An arginine stands out at one edge of this binding site, a positive charge beside a surface made largely of leucine, valine and alanine. The target is a helix-turn-helix protein from Dermacoccaceae, possibly just one domain of it, and the binder is a helical minibinder of 80 residues. All structures and changes in binding come from computer prediction rather than lab measurement.

Target sequence: MKTSKAAAPSESAVARLIGESRLMVLVAAQQPRTTSELADACFMSAPSASRHAAVLREAGLISSTRCGQTVVHAMTQLGALLLCGMNGC

Starting binder: SPEEELEELVEAFIRLFAAIARERAEEGREFDEEDIEEFFELFERVIEANPELAEEFKKANGRDKIYEIFKEFIKARAEN

Folding the sequences together gives this model.
């Protein structure tokens, strides 16, 4: 018998598909953050955070807005939908 | 409109899928039918989390249509 709660291990499935580190970056972008702030929140280098953010931006899951000399990343409605599907909002 | 939102979501998932496939190819990993199924299941869960999109998805017979788009996209990359 399959448990429905375990069968909705959407975090596990998402992590397998997009990468655990990239999923962490998407989650961290729920609050507007610079690349350096994403890196700090996710315990990774700024170049790695930048690469993950670029993939997420390409897919439309985060947006990146220039604020002066910095770029601020924030999760989009589509990104929120993806995370909502994971947690069953 | 729910139809427009569904189209945007499909495009986003195709782009995400393509980016992942590129990364896996760079790592020497194959992208197979099981990966397509898991990715499609993720897409369906996102749809179910939004009732308006779920309703539009059912009306459009969208599951089969979107699944075929994913398969054609992977097929094109493998041949190219």
């Amino acid at each position: 018998m399959k448990t429905s709660k375990a069968a909705a291990p959407s975090e596990s499935a998402v992590a397998r598909l997009i990468g655990e580190s990239r999923l962490m970056v998407l989650v961290a972008a729920q609050q507007p953050r610079t690349t350096s702030e994403l890196a700090d929140a996710c315990f990774m280098s700024a170049p790695s955070a930048s690469r993950h953010a670029a993939v997420l931006r390409e897919a439309g899951l985060i947006s990146s807005t220039r604020c002066g000399q910095t770029v601020v990343h924030a999760m989009t409605q589509l990104g929120a939908l993806l995370l909502c599907g994971m947690n069953g909002c | 409109s729910p139809e427009e939102e569904l189209e945007e979501l499909v495009e986003a998932f195709i782009r995400l899928f393509a980016a992942i496939a590129r990364e896996r190819a760079e790592e020497g990993r194959e992208f197979d039918e099981e990966d397509i199924e898991e990715f499609f299941e993720l897409f369906e869960r996102v749809i179910e989390a939004n009732p308006e999109l779920a309703e539009e998805f059912k009306k459009a017979n969208g599951r089969d249509k979107i699944y075929e788009i994913f398969k054609e996209f992977i097929k094109a990359r493998a041949e190219n």

At the start, the binder's first helix lies against target I18, A59, L61 and L78 and forms salt bridges with target R22 and E58. Its second helix covers target V14, L17, L81 and L82 and pairs with that arginine, R16. Below, "position" always refers to the binder, and each variant is made from, and compared with, the best design so far.

## Position 5

The swap is E to L at position 5, in the first helix, where the glutamate only grazes target Q77. The variant is predicted to leave the binder better able to bind, and it becomes the best design so far. The leucine packs against target Q77 and L81, and binder E8 now rests on target L78. A nonpolar side chain probably suits this leucine-rich patch better than a carboxylate does.

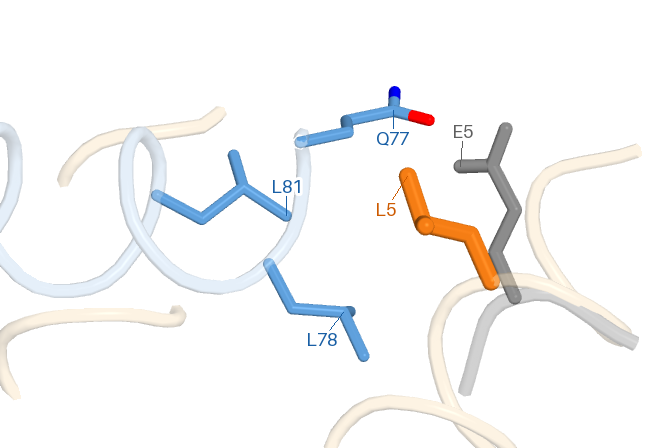
E to L at position 5 beside target Q77, L78 and L81, with the old side chain gray, the new one orange and target residues blue. Here and below, any dashes link polar atoms that lie close in one sampled model; the text counts only contacts that most of the models share.

## Position 12, tyrosine

The swap is A to Y at position 12, where the alanine lightly touches target A59, L61 and L78. This sequence is expected to bind far more loosely and is dropped. It yields no reliable pose, but a plausible reading is that the ring is too large for the space between the first helix and the target.

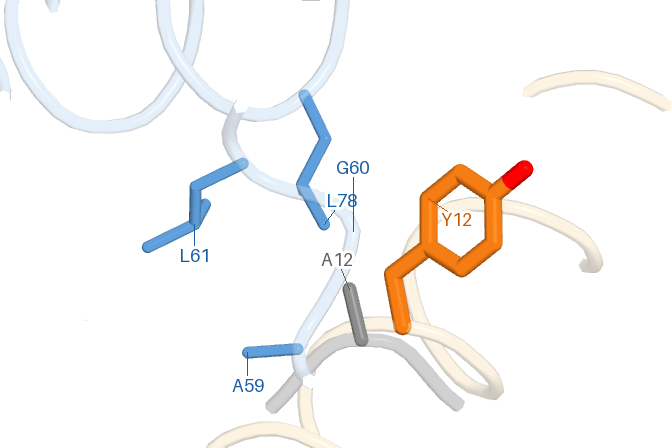
A to Y at position 12, with target A59, L61 and L78.

## Positions 9, 24 and 39

The swaps are L to R at position 9, R to K at 24 and F to L at 39. The old residues pack on target L78, hydrogen-bond to the backbone of target R16 and pack on target L17, respectively. The set is instructive because it is predicted to impair binding severely. The variant cannot be placed with confidence. A charge against target L78 is one suspect, though the swaps cannot be separated.

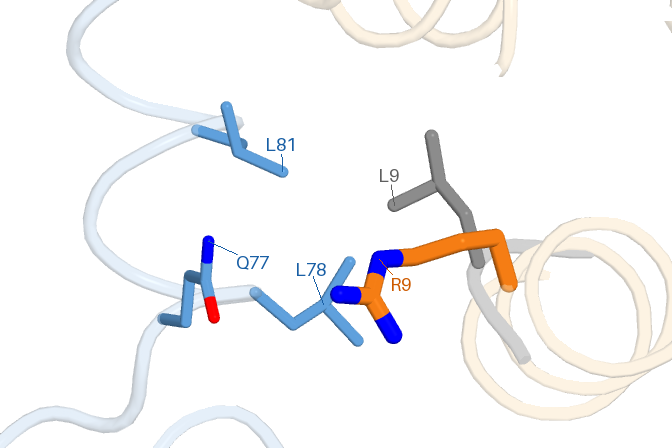
L to R at position 9, with target Q77, L78 and L81.

## Positions 15, 39, 45 and 46

The swaps are R to F at position 15, F to M at 39, R to N at 45 and V to Y at 46. Binder R15 rests on target A59, F39 on target L17 and V46 on target L81 and L82, while R45 skims target S10, G85 and M86. The computed verdict is affinity-reducing. The pose is again uncertain, so crowding by the tyrosine is only a guess.

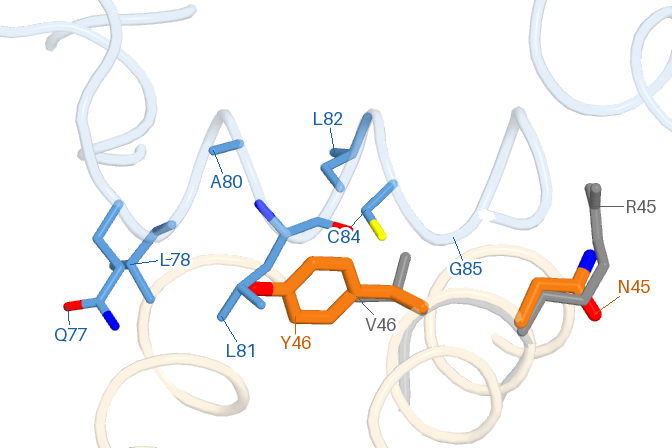
V to Y at position 46 and R to N at 45, laid onto the earlier design's pose, with target L81, L82 and G85.

## Positions 8, 23, 42 and 50

The swaps are E to Y at position 8, E to Q at 23, L to F at 42 and N to H at 50. The old residues meet target L78, R22, V14 and L81, respectively, with binder E23 forming a salt bridge. The prediction is a poorer binder than the best design so far. The salt bridge becomes a hydrogen bond, and while the phenylalanine adds target L82, binder V46 loses target L81. The lost charge pair or the extra bulk could be responsible.

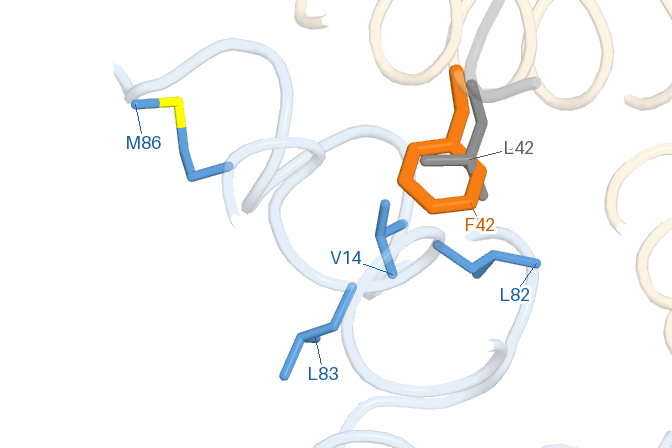
L to F at position 42, with target V14, L82 and M86.

## Positions 5, 8 and 39

The swaps are L to V at position 5, E to A at 8 and F to Y at 39. The old residues pack on target Q77 and L81, on L78 and on L17, respectively. The variant is predicted to be about as able to bind, and is not kept. The valine barely reaches the target, but the alanine and tyrosine keep their partners, suggesting some latitude at these positions.

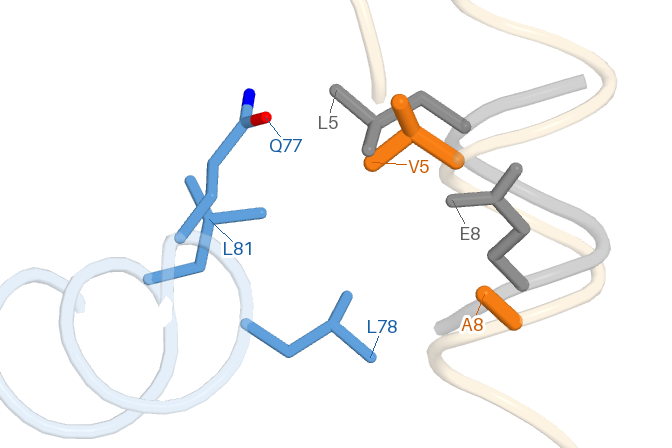
L to V at position 5 and E to A at 8, with target Q77, L78 and L81.

## Positions 9, 42, 45 and 46

The swaps are L to Y at position 9, L to I at 42, R to H at 45 and V to I at 46. Binder L9 sits on target L78, L42 on target V14 and V46 on target L81 and L82, with R45 just brushing target S10, G85 and M86. This sequence binds more loosely in the prediction. Position 42 trades target V14 for A13 and L17, and binder F13 and N50 lose target L82 and L81. The new side chains find contacts, but perhaps at their neighbours' expense.

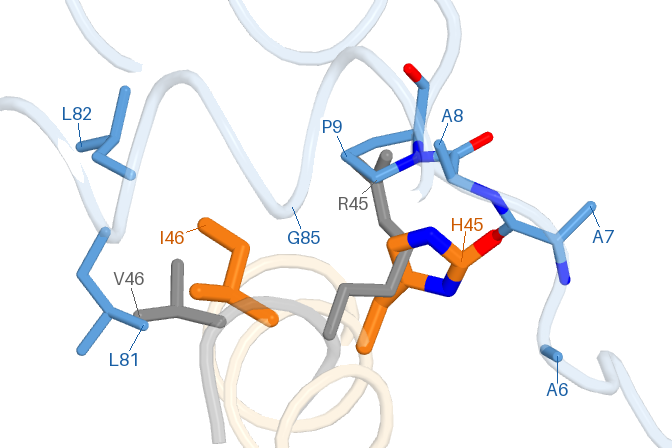
R to H at position 45 and V to I at 46, with target A8, P9, L81, L82 and G85.

## Position 12, valine

The swap is A to V at position 12, again replacing a faint contact with target A59, L61 and L78. It is of interest because it hardly moves predicted binding, and alanine stays. The valine packs against all of those residues. The space seems to accept a modest side chain without rewarding it.

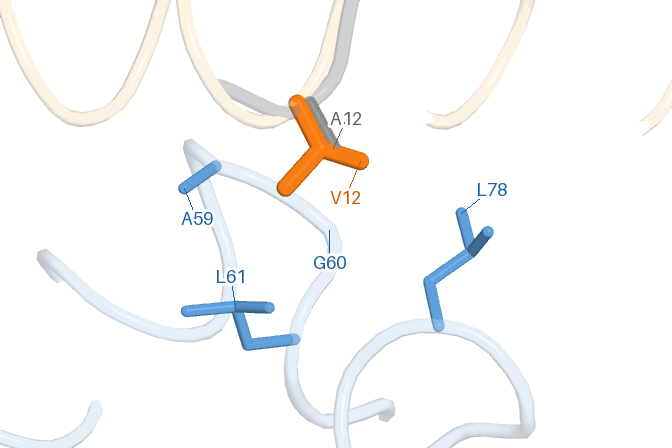
A to V at position 12, with target A59, L61 and L78.

## Position 53

The swap is L to S at position 53, in the third helix, where the leucine just reaches target L81. It is modelled as affinity-reducing. The serine has no lasting target contact, and binder N50 also loses target L81. The leucine may support this corner of the binder more than its light contact suggests.

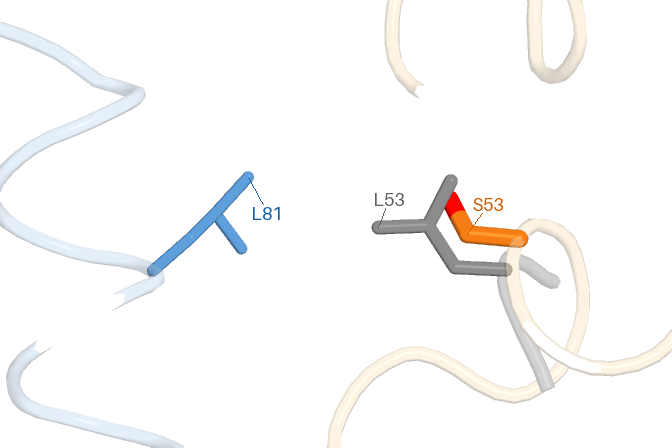
L to S at position 53, with target L81.

## Position 45

The swap is R to K at position 45, where the arginine skims target S10, G85 and M86. The result is predicted to be on par with the best design so far, so arginine remains. The lysine packs on target S10, and binder R15 gains a hydrogen bond to the backbone of target E58. Either long, positive side chain appears acceptable at this stage.

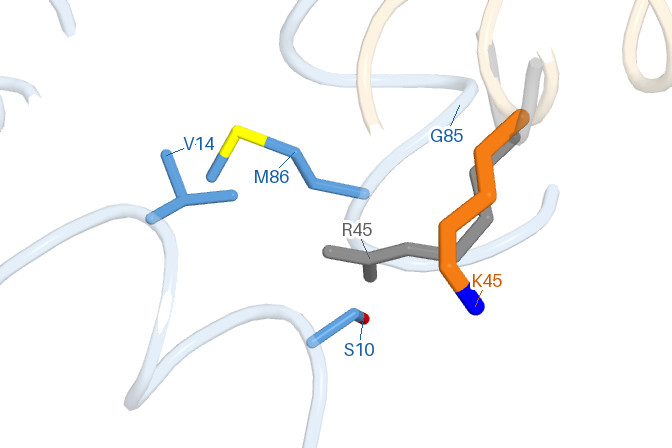
R to K at position 45, with target S10, G85 and M86.

## Positions 9, 20, 42 and 53

The swaps are L to T at position 9, I to V at 20, L to N at 42 and L to I at 53. The first three old residues pack on target L78, I18 and V14, respectively, and the last grazes target L81. The variant is expected to be less able to bind. The pose shifts, positions 9 and 20 keep only faint contacts, and binder V46 leaves target L81 and L82. Smaller or more polar side chains probably anchor the helices less well.

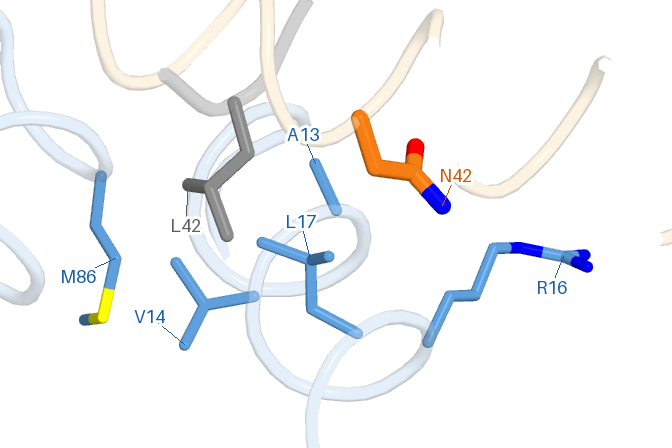
L to N at position 42, with target A13, V14 and L17.

## Positions 35, 46 and 73

The swaps are D to E at position 35, V to T at 46 and F to R at 73. Binder D35 now only brushes target L17, V46 packs on target L81 and L82, and F73, in the fourth helix, has no lasting target contact. This sequence is predicted to bind far more tightly, and all three swaps carry forward.

The longer glutamate packs on target L17, the threonine keeps target L81, and the arginine stays off the interface. Binder L42 gains target G85 and M86, while N50 loses target L81. The second helix may be better seated, but no single swap can take the credit.

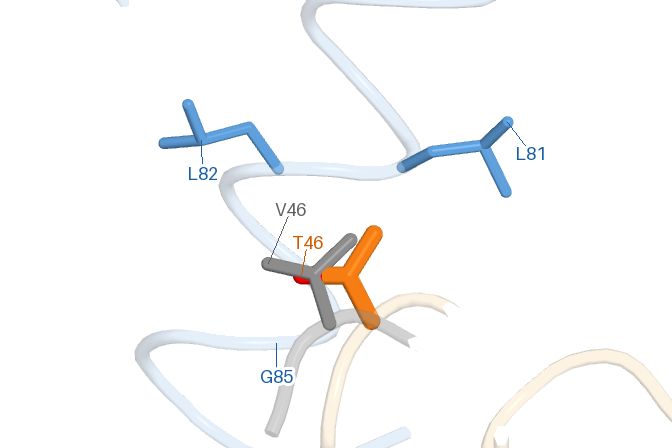
V to T at position 46, with target L81, L82 and G85.

## Positions 12, 17, 24 and 45

The swaps are A to M at position 12, F to I at 17, R to V at 24 and R to A at 45. Binder A12 grazes target A59, L61 and L78, F17 and R24 graze target L17, and R45 hydrogen-bonds to the backbone of target G85. The combination is notable for a large predicted loss of binding. The methionine packs on target L61 and L78, but the hydrogen bond goes, and positions 17, 20, 24, 31 and 35 let go of target L17. Loosening around that leucine may be the main cost.

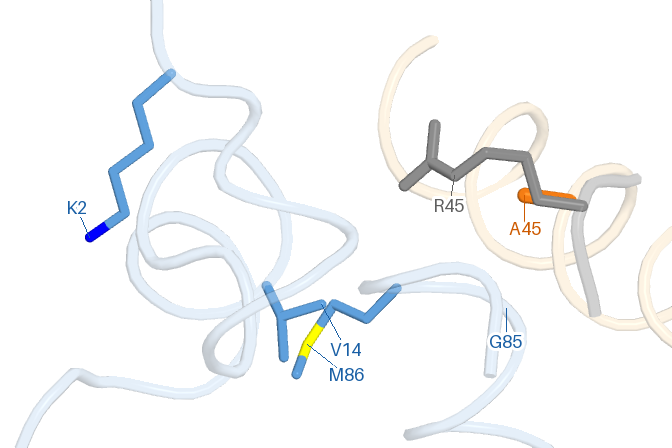
R to A at position 45, with target V14, G85 and M86.

## Positions 9, 23 and 49

The swaps are L to Y at position 9, E to F at 23 and A to D at 49. Binder L9 packs on target L78 and L81, E23 pairs with target R22, and A49 skims target C84 and C89. The predicted effect is strongly affinity-reducing. The tyrosine adds target L82, the phenylalanine lies on target V55 and the aspartate on target C84. These contacts apparently cannot offset losing the salt bridge and the packing of binder I20 and E35 on target L17.

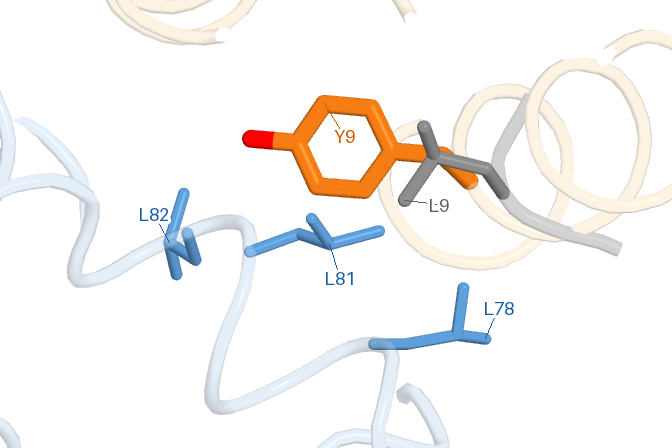
L to Y at position 9, with target L78, L81 and L82.

## Positions 18, 19, 24 and 26

The swaps are A to G at position 18, A to T at 19, R to K at 24 and E to A at 26. Binder A19 packs on target V55, R24 grazes target L17, and the others make no lasting contact. The prediction is a much poorer binder than the best design so far. The threonine keeps target V55, but binder R22 loses its salt bridge to target E58, and binder I20 and F31 lose target L17. Glycine may destabilize the helix, or threonine may nudge it away.

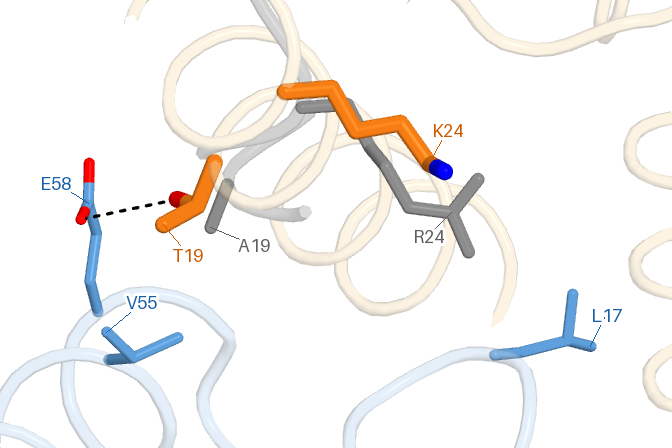
A to T at position 19 and R to K at 24, with target L17, V55 and E58.

## Positions 4, 8, 12 and 38

The swaps are E to T at position 4, E to R at 8, A to S at 12 and E to A at 38. Binder E4 makes no lasting contact, E8 rests on target L78, and A12 grazes target A59, L61 and L78. Binder E38 packs on target A13 and V14, hydrogen-bonding to the latter's backbone. The variant is predicted to be better able to bind and becomes the best design so far.

The threonine stays clear, the arginine keeps target L78, and the serine hydrogen-bonds to the backbone of target A59. The alanine fits against target S10, A13 and V14. Binder E35 and R45 gain salt bridges to target R16 and E11, and binder E41 a hydrogen bond to target S10. A small residue at 38 may let the helices close up, though its effect is not isolated.

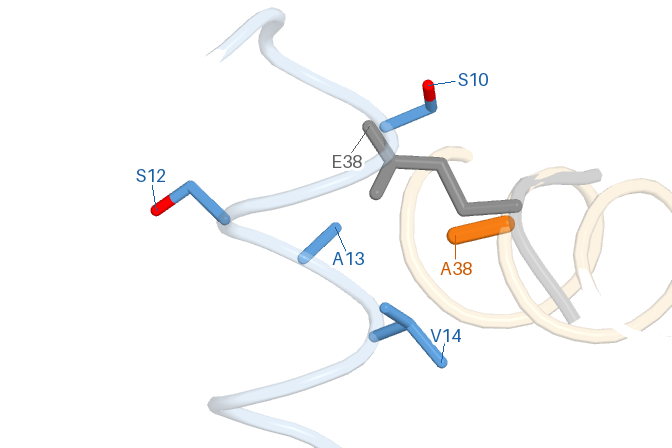
E to A at position 38, with target S10, A13 and V14.

## Position 34

The swap is E to I at position 34, where the glutamate packs on target P9 and A13 and pairs with target R16. The sequence is expected to bind about as tightly and is not kept. The isoleucine only brushes target A13, and binder L5 loses target Q77. The salt bridge may be dispensable because binder D32 and E35 also pair with that arginine in the best design so far.

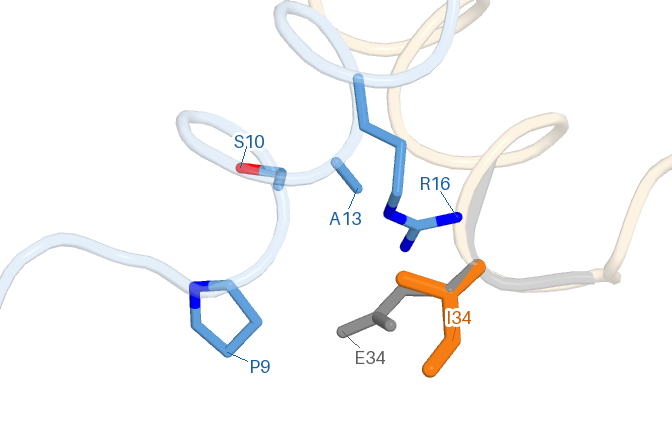
E to I at position 34, with target P9, A13 and R16.

## Position 50

The swap is N to I at position 50, a loop residue resting on target L81. It deserves attention because it sharply impairs predicted binding. The isoleucine still touches target L81, but binder L5 loses target Q77, L9 loses target L81, and R45 loses its salt bridge to target E11. Asparagine often caps helices and supports turns, so its role may be to shape the binder.

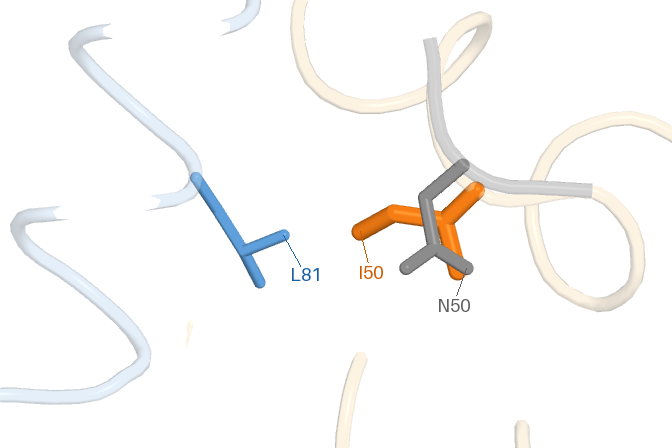
N to I at position 50, with target L81.

## Position 35

The swap is E to F at position 35, where the glutamate pairs with target R16 and packs on target L17. It is modelled as strongly affinity-reducing. The ring keeps target L17 but cannot form the salt bridge, and binder L9, L16 and F17 lose target L81, I18 and L17, respectively. Glutamate probably suits this spot by offering both a carbon stem for the leucine and a charge for the arginine.

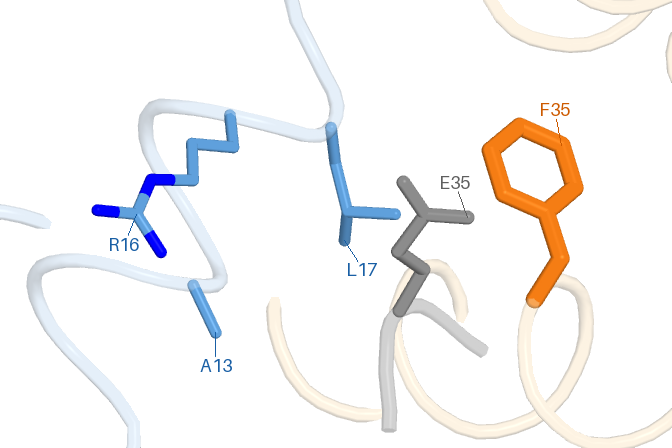
E to F at position 35, with target A13, R16 and L17.

## What this target wants

The best design overall combines leucine at position 5 with the swaps at 35, 46 and 73 and those at 4, 8, 12 and 38. It has a confidently modelled interface and is predicted to bind far better than the start.

Final binder: SPETLLERLVESFIRLFAAIARERAEEGREFDEEEIEAFFELFERTIEANPELAEEFKKANGRDKIYEIFKERIKARAEN

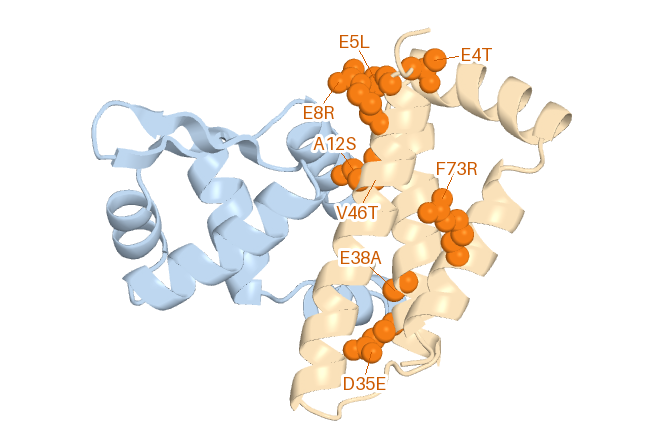
The final complex, with the target pale blue, the binder pale orange and side chains that differ from the start as orange spheres.

The predictions favor a nonpolar centre. Binder L5, L9, F13, L42 and L53 cover target L78, L81 and L82, while binder L16, F17, I20, F31 and F39 surround target L17 and I18. Small side chains appear to suit the close approaches: serine at position 12, alanine at 19 and 38, and threonine at 46.

Around that centre, the predictions favor matched charges: binder E35 with target R16, binder E23 with target R22, binder R22 with target E58, and binder R45 with target E11. Position 35 has the clearest individual support, whereas 34 tolerates losing its charge.

They argue against tyrosine at position 12, phenylalanine at 35, isoleucine in place of the loop asparagine at 50, and serine at 53. Replacing leucine at 9 or 42 also looks risky, though that evidence comes only from combined swaps.